# Fitting a two-helix interface to an Imm21 family immunity protein

Target, an Imm21 family immunity protein (possibly one domain of it) from an unclassified Bradyrhizobium: MTRTGTWIDTTGGPHLLIPFEKLPFWRGIEGWRNHQGPKDQSDYARACRVNTWLGSIVCGDGAAIVFSGDIGDVAWYASDRGDRGHFVQWLGVDDERLIDLALRAPQLRDDLCGADAERLEFKTGTSGVMWLIDASDPGDDLQGNHLTVVLRPGKYLARAVHYESVGLAIVVREIRWMSP

Starting design, a 71-residue minibinder: MRRRLTRSERRRIHVIFQEVFLEIRRENPGITSEDADELFEVTAEILDENPDELTPDTVYDRYQERQARRR

Folding the sequences together gives this model.
């Protein structure tokens, strides 16, 4: 498995995995910069109240997925077919090549199937294109950082665990295609 | 470097990108995230250069020209 794209940071809050089609509906931190409206009611404030590795959040007439629980940069490690892969959150890694070894480890597969793994079902949009962004950014901010993930359109199962081995501590969020 | 785009212009980028991406994916189911990023950049570039030229056809053609040069 190989990292595609870059690592996405945040300003200390959660990341958001959002279908491309829902980006115009994500307002990020509304009212904060101009002090209009309650800051605790922005899209970002809603995302900040998620304290799990995976959480569903309403966005427009659909949903996005909040990556929370821990702070650290996130990257995408794709399969060759675009129907599964792993989001990896960096908590502390001596060498990035350790991540590829971890993603192949039988212990990680066991952990993801275990009782402590978080699970969440989600759908892509029609395109299958997803963006990973800082939840504080508006979805239509062309100057913000994003990570593009091209998926087979359909329904997915996300599973998340904290994983540690020698020289490595990460959160792994595996996604896997379930159906159209 | 680039002028600040209006919300309407940003929405045009999203709509046209989605239309062209779906066409390209039908032709090439193995399209990558890097390819999608390039298509999005091409869409935004055309809008910034001349909004009147932003159409699915102009985006498709420019994207394919760039792909051909990489071979």
């Amino acid at each position: 498995m190989t990292r595609t794209g870059t690592w996405i940071d945040t300003t200390g809050g959660p990341h958001l995995l959002i279908p491309f089609e829902k980006l115009p509906f994500w307002r990020g931190i509304e009212g904060w910069r101009n002090h209009q409206g309650p800051k605790d009611q922005s899209d970002y404030a809603r995302a900040c109240r998620v304290n799990t590795w995976l959480g569903s959040i309403v966005c427009g007439d659909g949903a996005a997925i909040v990556f929370s629980g821990d702070i650290g940069d996130v990257a995408w490690y794709a399969s060759d077919r675009g129907d599964r892969g792993h989001f990896v959150q960096w908590l502390g890694v001596d060498d990035e090549r350790l991540i590829d070894l971890a993603l192949r480890a039988p212990q990680l597969r066991d952990d993801l199937c275990g009782a402590d793994a978080e699970r969440l079902e989600f759908k892509t949009g029609t395109s299958g294109v997803m963006w990973l962004i800082d939840a504080s950014d508006p979805g239509d901010d062309l100057q913000g950082n994003h990570l593009t993930v091209v998926l087979r359109p359909g329904k997915y199962l996300a599973r998340a665990v904290h994983y540690e081995s020698v020289g490595l501590a990460i959160v792994v969020r595996e996604i896997r295609w379930m159906s159209p | 470097m680039r002028r600040r785009l209006t919300r309407s212009e940003r929405r045009r980028i999203h709509v046209i990108f989605q239309e062209v991406f779906l066409e390209i994916r039908r032709e090439n189911p193995g399209i990558t995230s890097e390819d999608a990023d390039e298509l999005f950049e091409v869409t935004a570039e055309i809008l910034d250069e001349n909004p009147d030229e932003l159409t699915p056809d102009t985006v498709y053609d420019r994207y394919q020209e760039r792909q051909a040069r990489r071979r």

The target's site combines a helical patch (F20, E21, L23, P24), strand residues (including V129, W131 and T148 to V150) and loops (including T4, G5, T126, S127, D140 and L142). The binder meets it mainly with its first two helices. All structures and outcomes here are computed predictions, untested by experiment.

Each step modifies the best design so far and is compared with it.

## The two helices against the strands and loops

What does F21Y, in the binder's first helix, do? It is expected to reduce affinity sharply. F21 rests against the target's S127, V129 and V150, whereas the tyrosine variant has no reliable placement. The added hydroxyl may be too bulky or too polar beside the valines.

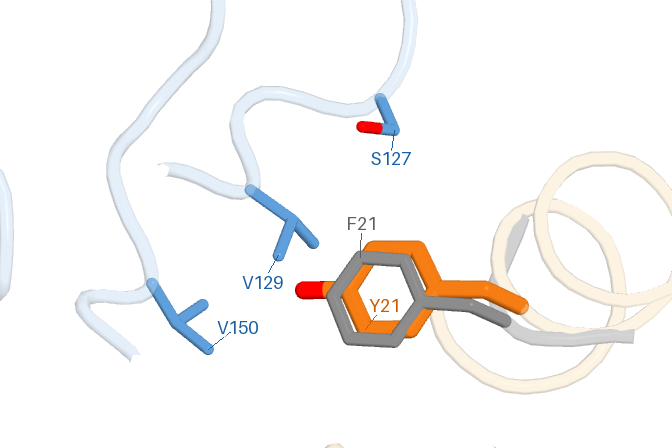
F21Y near the target's S127, V129 and V150, with the old side chain gray, the new one orange and target residues blue. Dashes in these pictures mark polar contacts in a single prediction; a bond that most other predictions lack is treated as absent in the text.

How do E34A and A36E fare in the second helix? A large drop in affinity is expected. E34 only grazes the target's T4 and G5, as A36 does T148 and V150, yet the variant's position becomes uncertain. Moving a negative charge toward V150 could be costly, but the two effects cannot be separated.

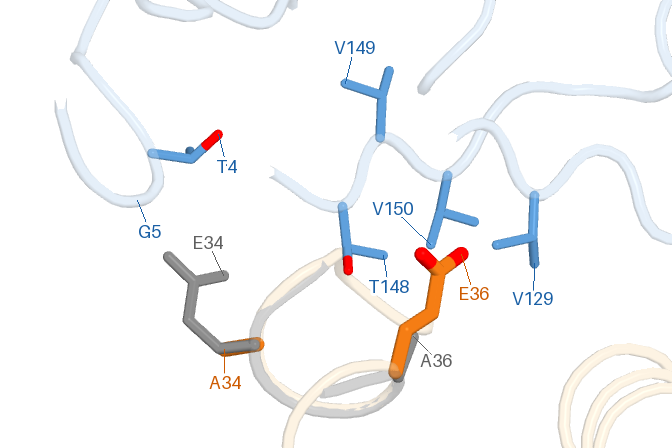
A36E and E34A overlaid on the earlier pose, with the target's T4, G5, V129 and T148 to V150.

What follows from F40I, farther along that helix? It is expected to reduce affinity. Isoleucine keeps phenylalanine's contacts with the target's W131 and L142 but loses F20, suggesting that the ring's reach matters. Elsewhere, binder I13 gains contact with target L142 and binder H14 with target P24, while binder R10 leaves L142.

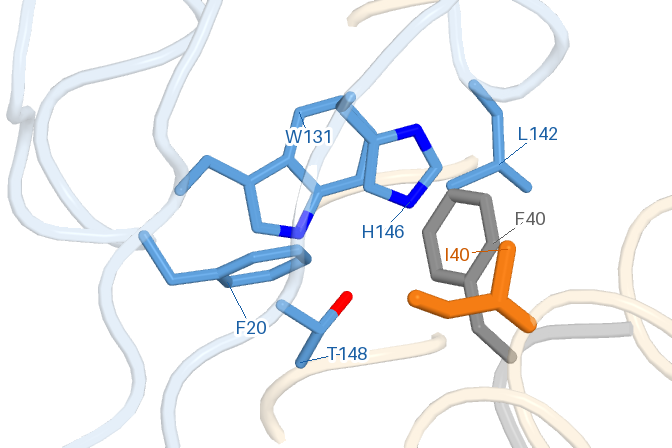
F40I with the target's F20, W131, L142, H146 and T148.

And E34F with F40M? Expected affinity falls steeply, and no dependable pose emerges. A large ring replaces the acid near the target's T4 and G5, while a flexible chain replaces the ring against F20, W131 and L142. Either could be responsible.

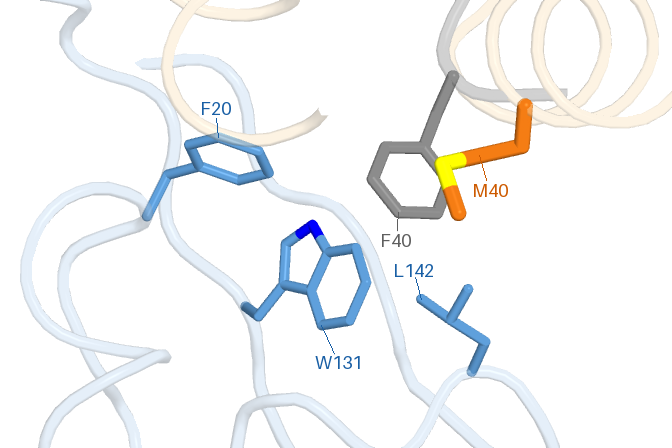
F40M overlaid on the earlier pose, with the target's F20, W131 and L142.

What happens with F17P and E34V, one in each helix? The pair is expected to reduce affinity greatly, leaving the binding mode unresolved. Proline removes the ring that meets the target's F20 and, lacking a backbone NH, may distort the first helix. Valine also removes the charge at position 34, so proline cannot take all the blame.

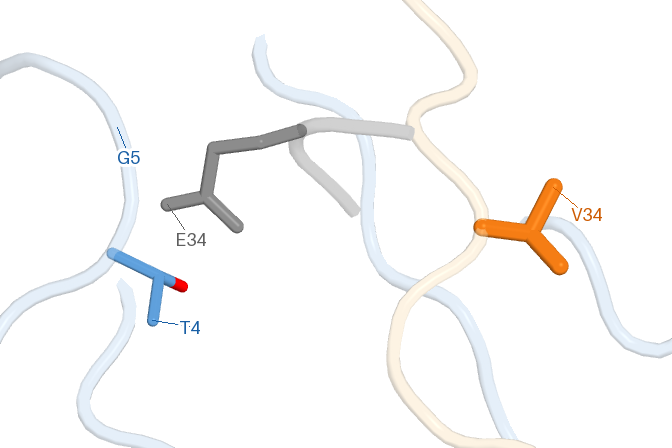
E34V overlaid on the earlier pose, with the target's T4 and G5.

How does the second helix respond to D37I? Much lower affinity is expected. D37 hydrogen-bonds to the target's T148, which an isoleucine side chain cannot do. That loss plausibly explains why the variant finds no convincing placement.

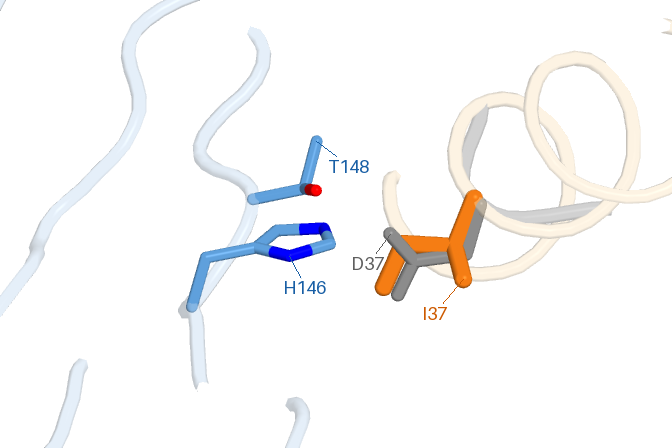
D37I overlaid on the earlier pose, with the target's H146 and T148.

What do R10D and A36V do together? They are expected to reduce affinity severely, and the pose becomes unreliable. R10, in the first helix, lies against the target's L142 and forms a salt bridge with D140, which aspartate would probably repel. Valine might also crowd the target's T148 and V150.

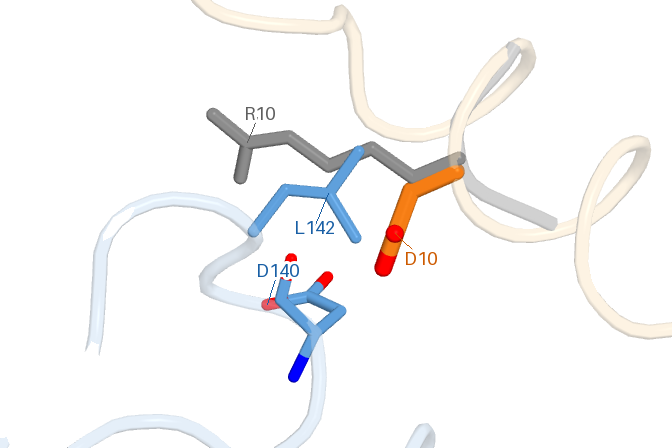
R10D overlaid on the earlier pose, with the target's D140 and L142.

Where does L22Y, in the first helix, lead? To a large expected loss of affinity. L22 sits against the target's T126 and S127, but with tyrosine no clear pose is found. This loop may not accommodate a long, rigid ring.

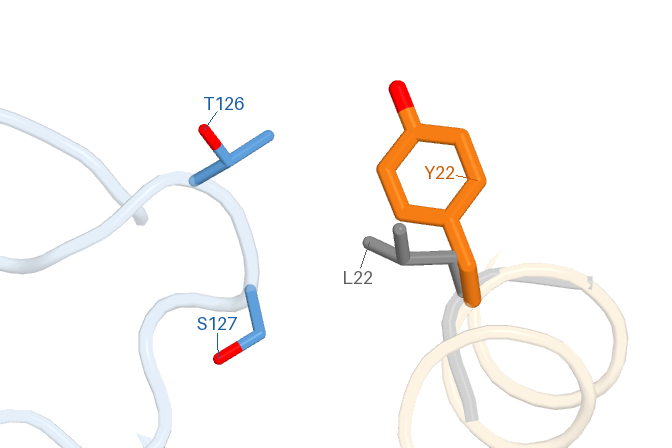
L22Y with the target's T126 and S127.

What about I13N with E34A? This step is expected to reduce affinity considerably. N13 brushes the target's L142 as I13 does, and A34 has no lasting contact. Binder R11 and H14 gain contact with the target's P24, R11 also through a backbone hydrogen bond, while R10 leaves L142. These shifts do not readily explain so large a loss.

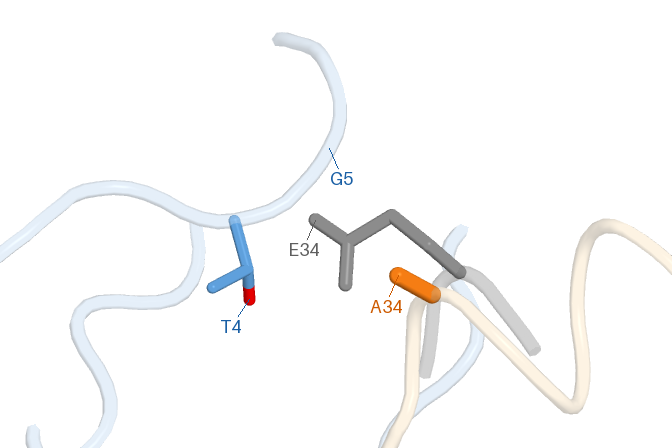
E34A with the target's T4 and G5.

How does F21L combine with F40I? Affinity is expected to fall a long way, with no trustworthy pose. Both substitutions trade rings for smaller aliphatic groups, one facing the target's S127, V129 and V150, the other F20, W131 and L142. F40I alone costs less, so F21L appears to add to the damage.

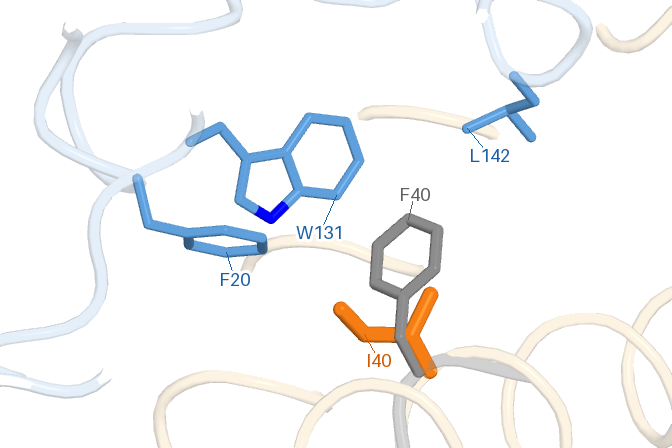
F40I overlaid on the earlier pose, with the target's F20, W131 and L142.

## The first helix along the target's surface

What does Q18L change? It is expected to enhance affinity greatly. Q18 lies against the target's E21; leucine keeps that contact and adds F20, probably covering the ring with a better-matched nonpolar surface. Binder R7 also gains a salt bridge to the target's E30, although binder R10 approaches the like-charged target R27. The Q18L variant becomes the best design so far, and later steps build on it.

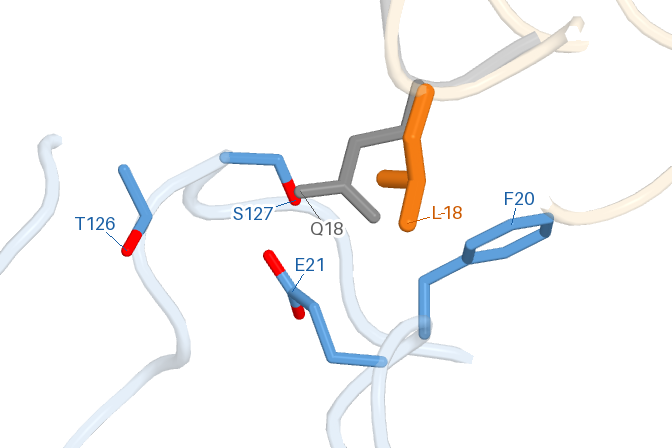
Q18L with the target's F20, E21, T126 and S127.

What comes of R11Y with F21S? The pair is expected to reduce affinity. Y11 loses R11's faint touch on the target's P24, and S21 merely skims S127, abandoning V129 and V150. The lost hydrophobic packing probably outweighs the new contacts of binder R3, R7 and I13 with the target's Q143, D140 and L142, respectively, though neither substitution is tested alone.

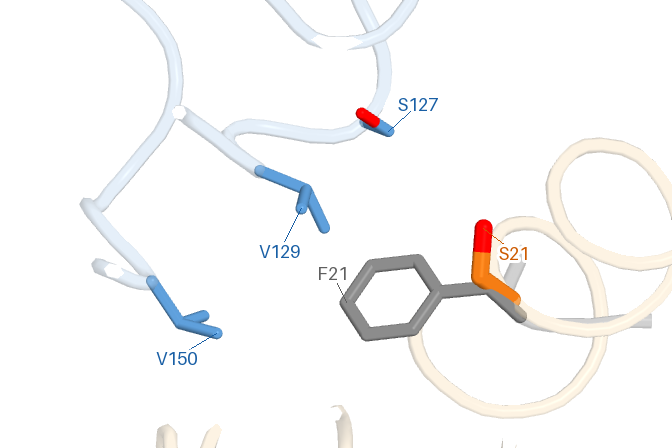
F21S with the target's S127, V129 and V150.

## Around the edges of the interface

What does S33T, in the second helix, bring? A reduction in affinity is expected. Serine hydrogen-bonds to the target's backbone at T148 and V150. Threonine keeps the V150 bond and still leans on T148, but loses the T148 bond without gaining a new partner. Its methyl group may restrict how the hydroxyl points.

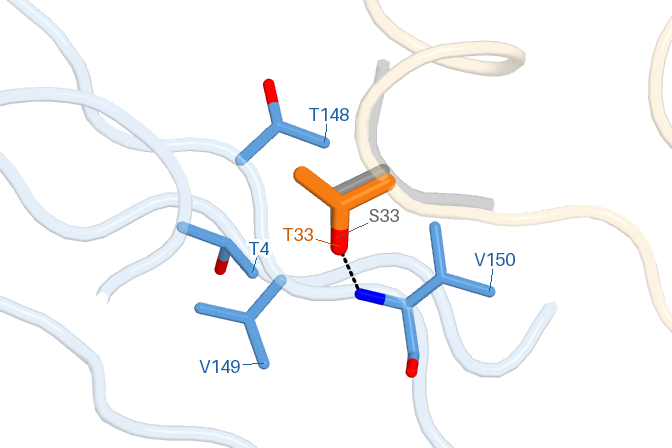
S33T with the target's T4, T148, V149 and V150.

How do L5F and S33N perform? Together they are expected to enhance affinity. In the binder's opening loop, F5 settles against the target's L142, which leucine hardly reaches. N33, like threonine, keeps the V150 bond and gives up the T148 bond, but it adds a hydrogen bond to the target's T4 and packing on V149. Either substitution may supply the gain, and both are carried forward.

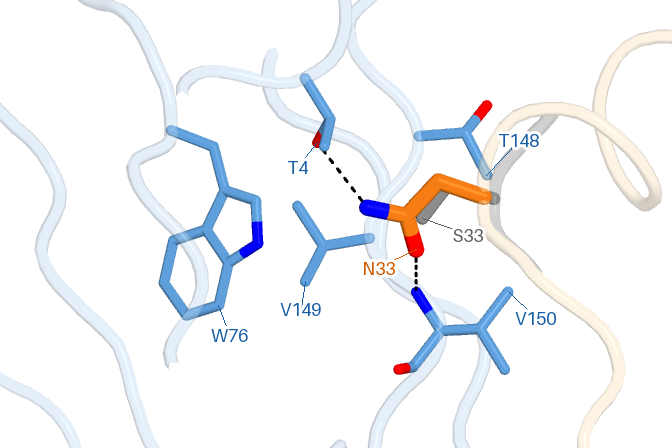
S33N with the target's T4, W76, T148, V149 and V150.

What results from H14Y and V20I in the first helix? Affinity is expected to stay about the same. H14 now touches the target's F20, E21 and P24. Tyrosine keeps F20, exchanges the others for L23, W131 and D140, and hydrogen-bonds to the G139 backbone. Meanwhile binder F5 leaves the target's L142, and binder R10 loses a backbone hydrogen bond to D140, so gains and losses may cancel. Binder position 20 makes no steady contact either way, and neither substitution is kept.

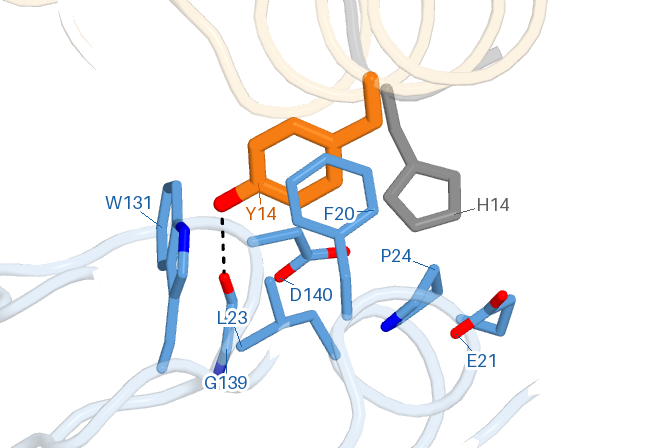
H14Y with the target's F20, E21, L23, P24, W131, G139 and D140.

What does E34Y do in the second helix? It is expected to reduce affinity sharply. The light contact with the target's T4 and G5 disappears, and the binder adopts a different pose. Every variant replacing E34 fares much worse, and this one isolates the position. Its sparse contacts do not explain why; the charge may help stabilize or orient the helix.

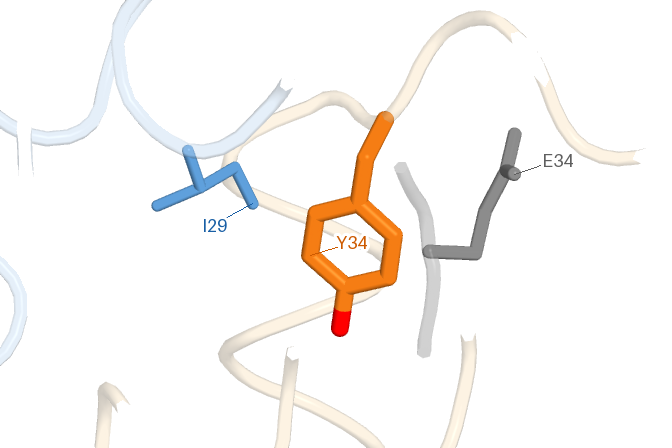
E34Y with the old binder laid onto the new pose, near the target's I29.

## What this target wants

The best design overall carries L5F, Q18L and S33N. It has a confidently modelled interface and is expected to bind much more tightly than the start.

Final design: MRRRFTRSERRRIHVIFLEVFLEIRRENPGITNEDADELFEVTAEILDENPDELTPDTVYDRYQERQARRR

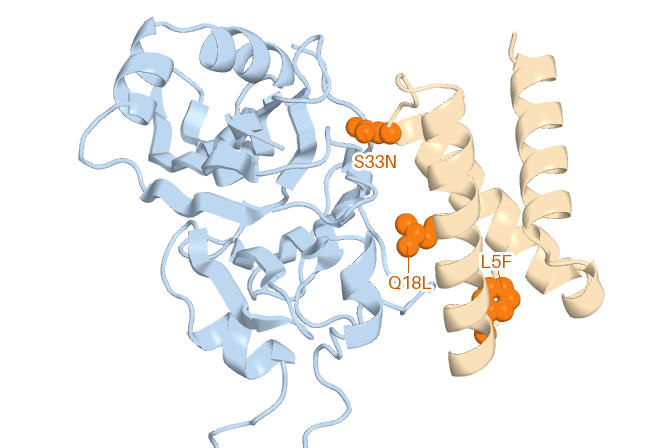
The final complex, with the target pale blue, the binder pale orange and side chains that differ from the start as orange spheres.

The predictions favor a hydrophobic core on the binder: phenylalanine at 21 against the target's V129 and V150, phenylalanine at 40 against F20, W131 and L142, and leucine at 18, alongside F17, against F20. Leucine at 18 is the clearest single gain, and leucine also suits position 22, beside the target's S127.

Around this core they favor polar partners: aspartate at 37 for the target's H146 and T148, and glutamate at 34 despite its slight contact. Asparagine at 33 and phenylalanine at 5 are supported as a pair. R10 pairs with the target's D140 and R25 bonds to the T126 and S127 backbone, though neither is tested alone. Position 14 appears to accept histidine or tyrosine.

The predictions argue against tyrosine at 21, 22 or 34, isoleucine at 37 or 40, and threonine at 33. Less directly, they also discourage a smaller side chain at 21, proline at 17, an acid at 10 and anything larger than alanine at 36.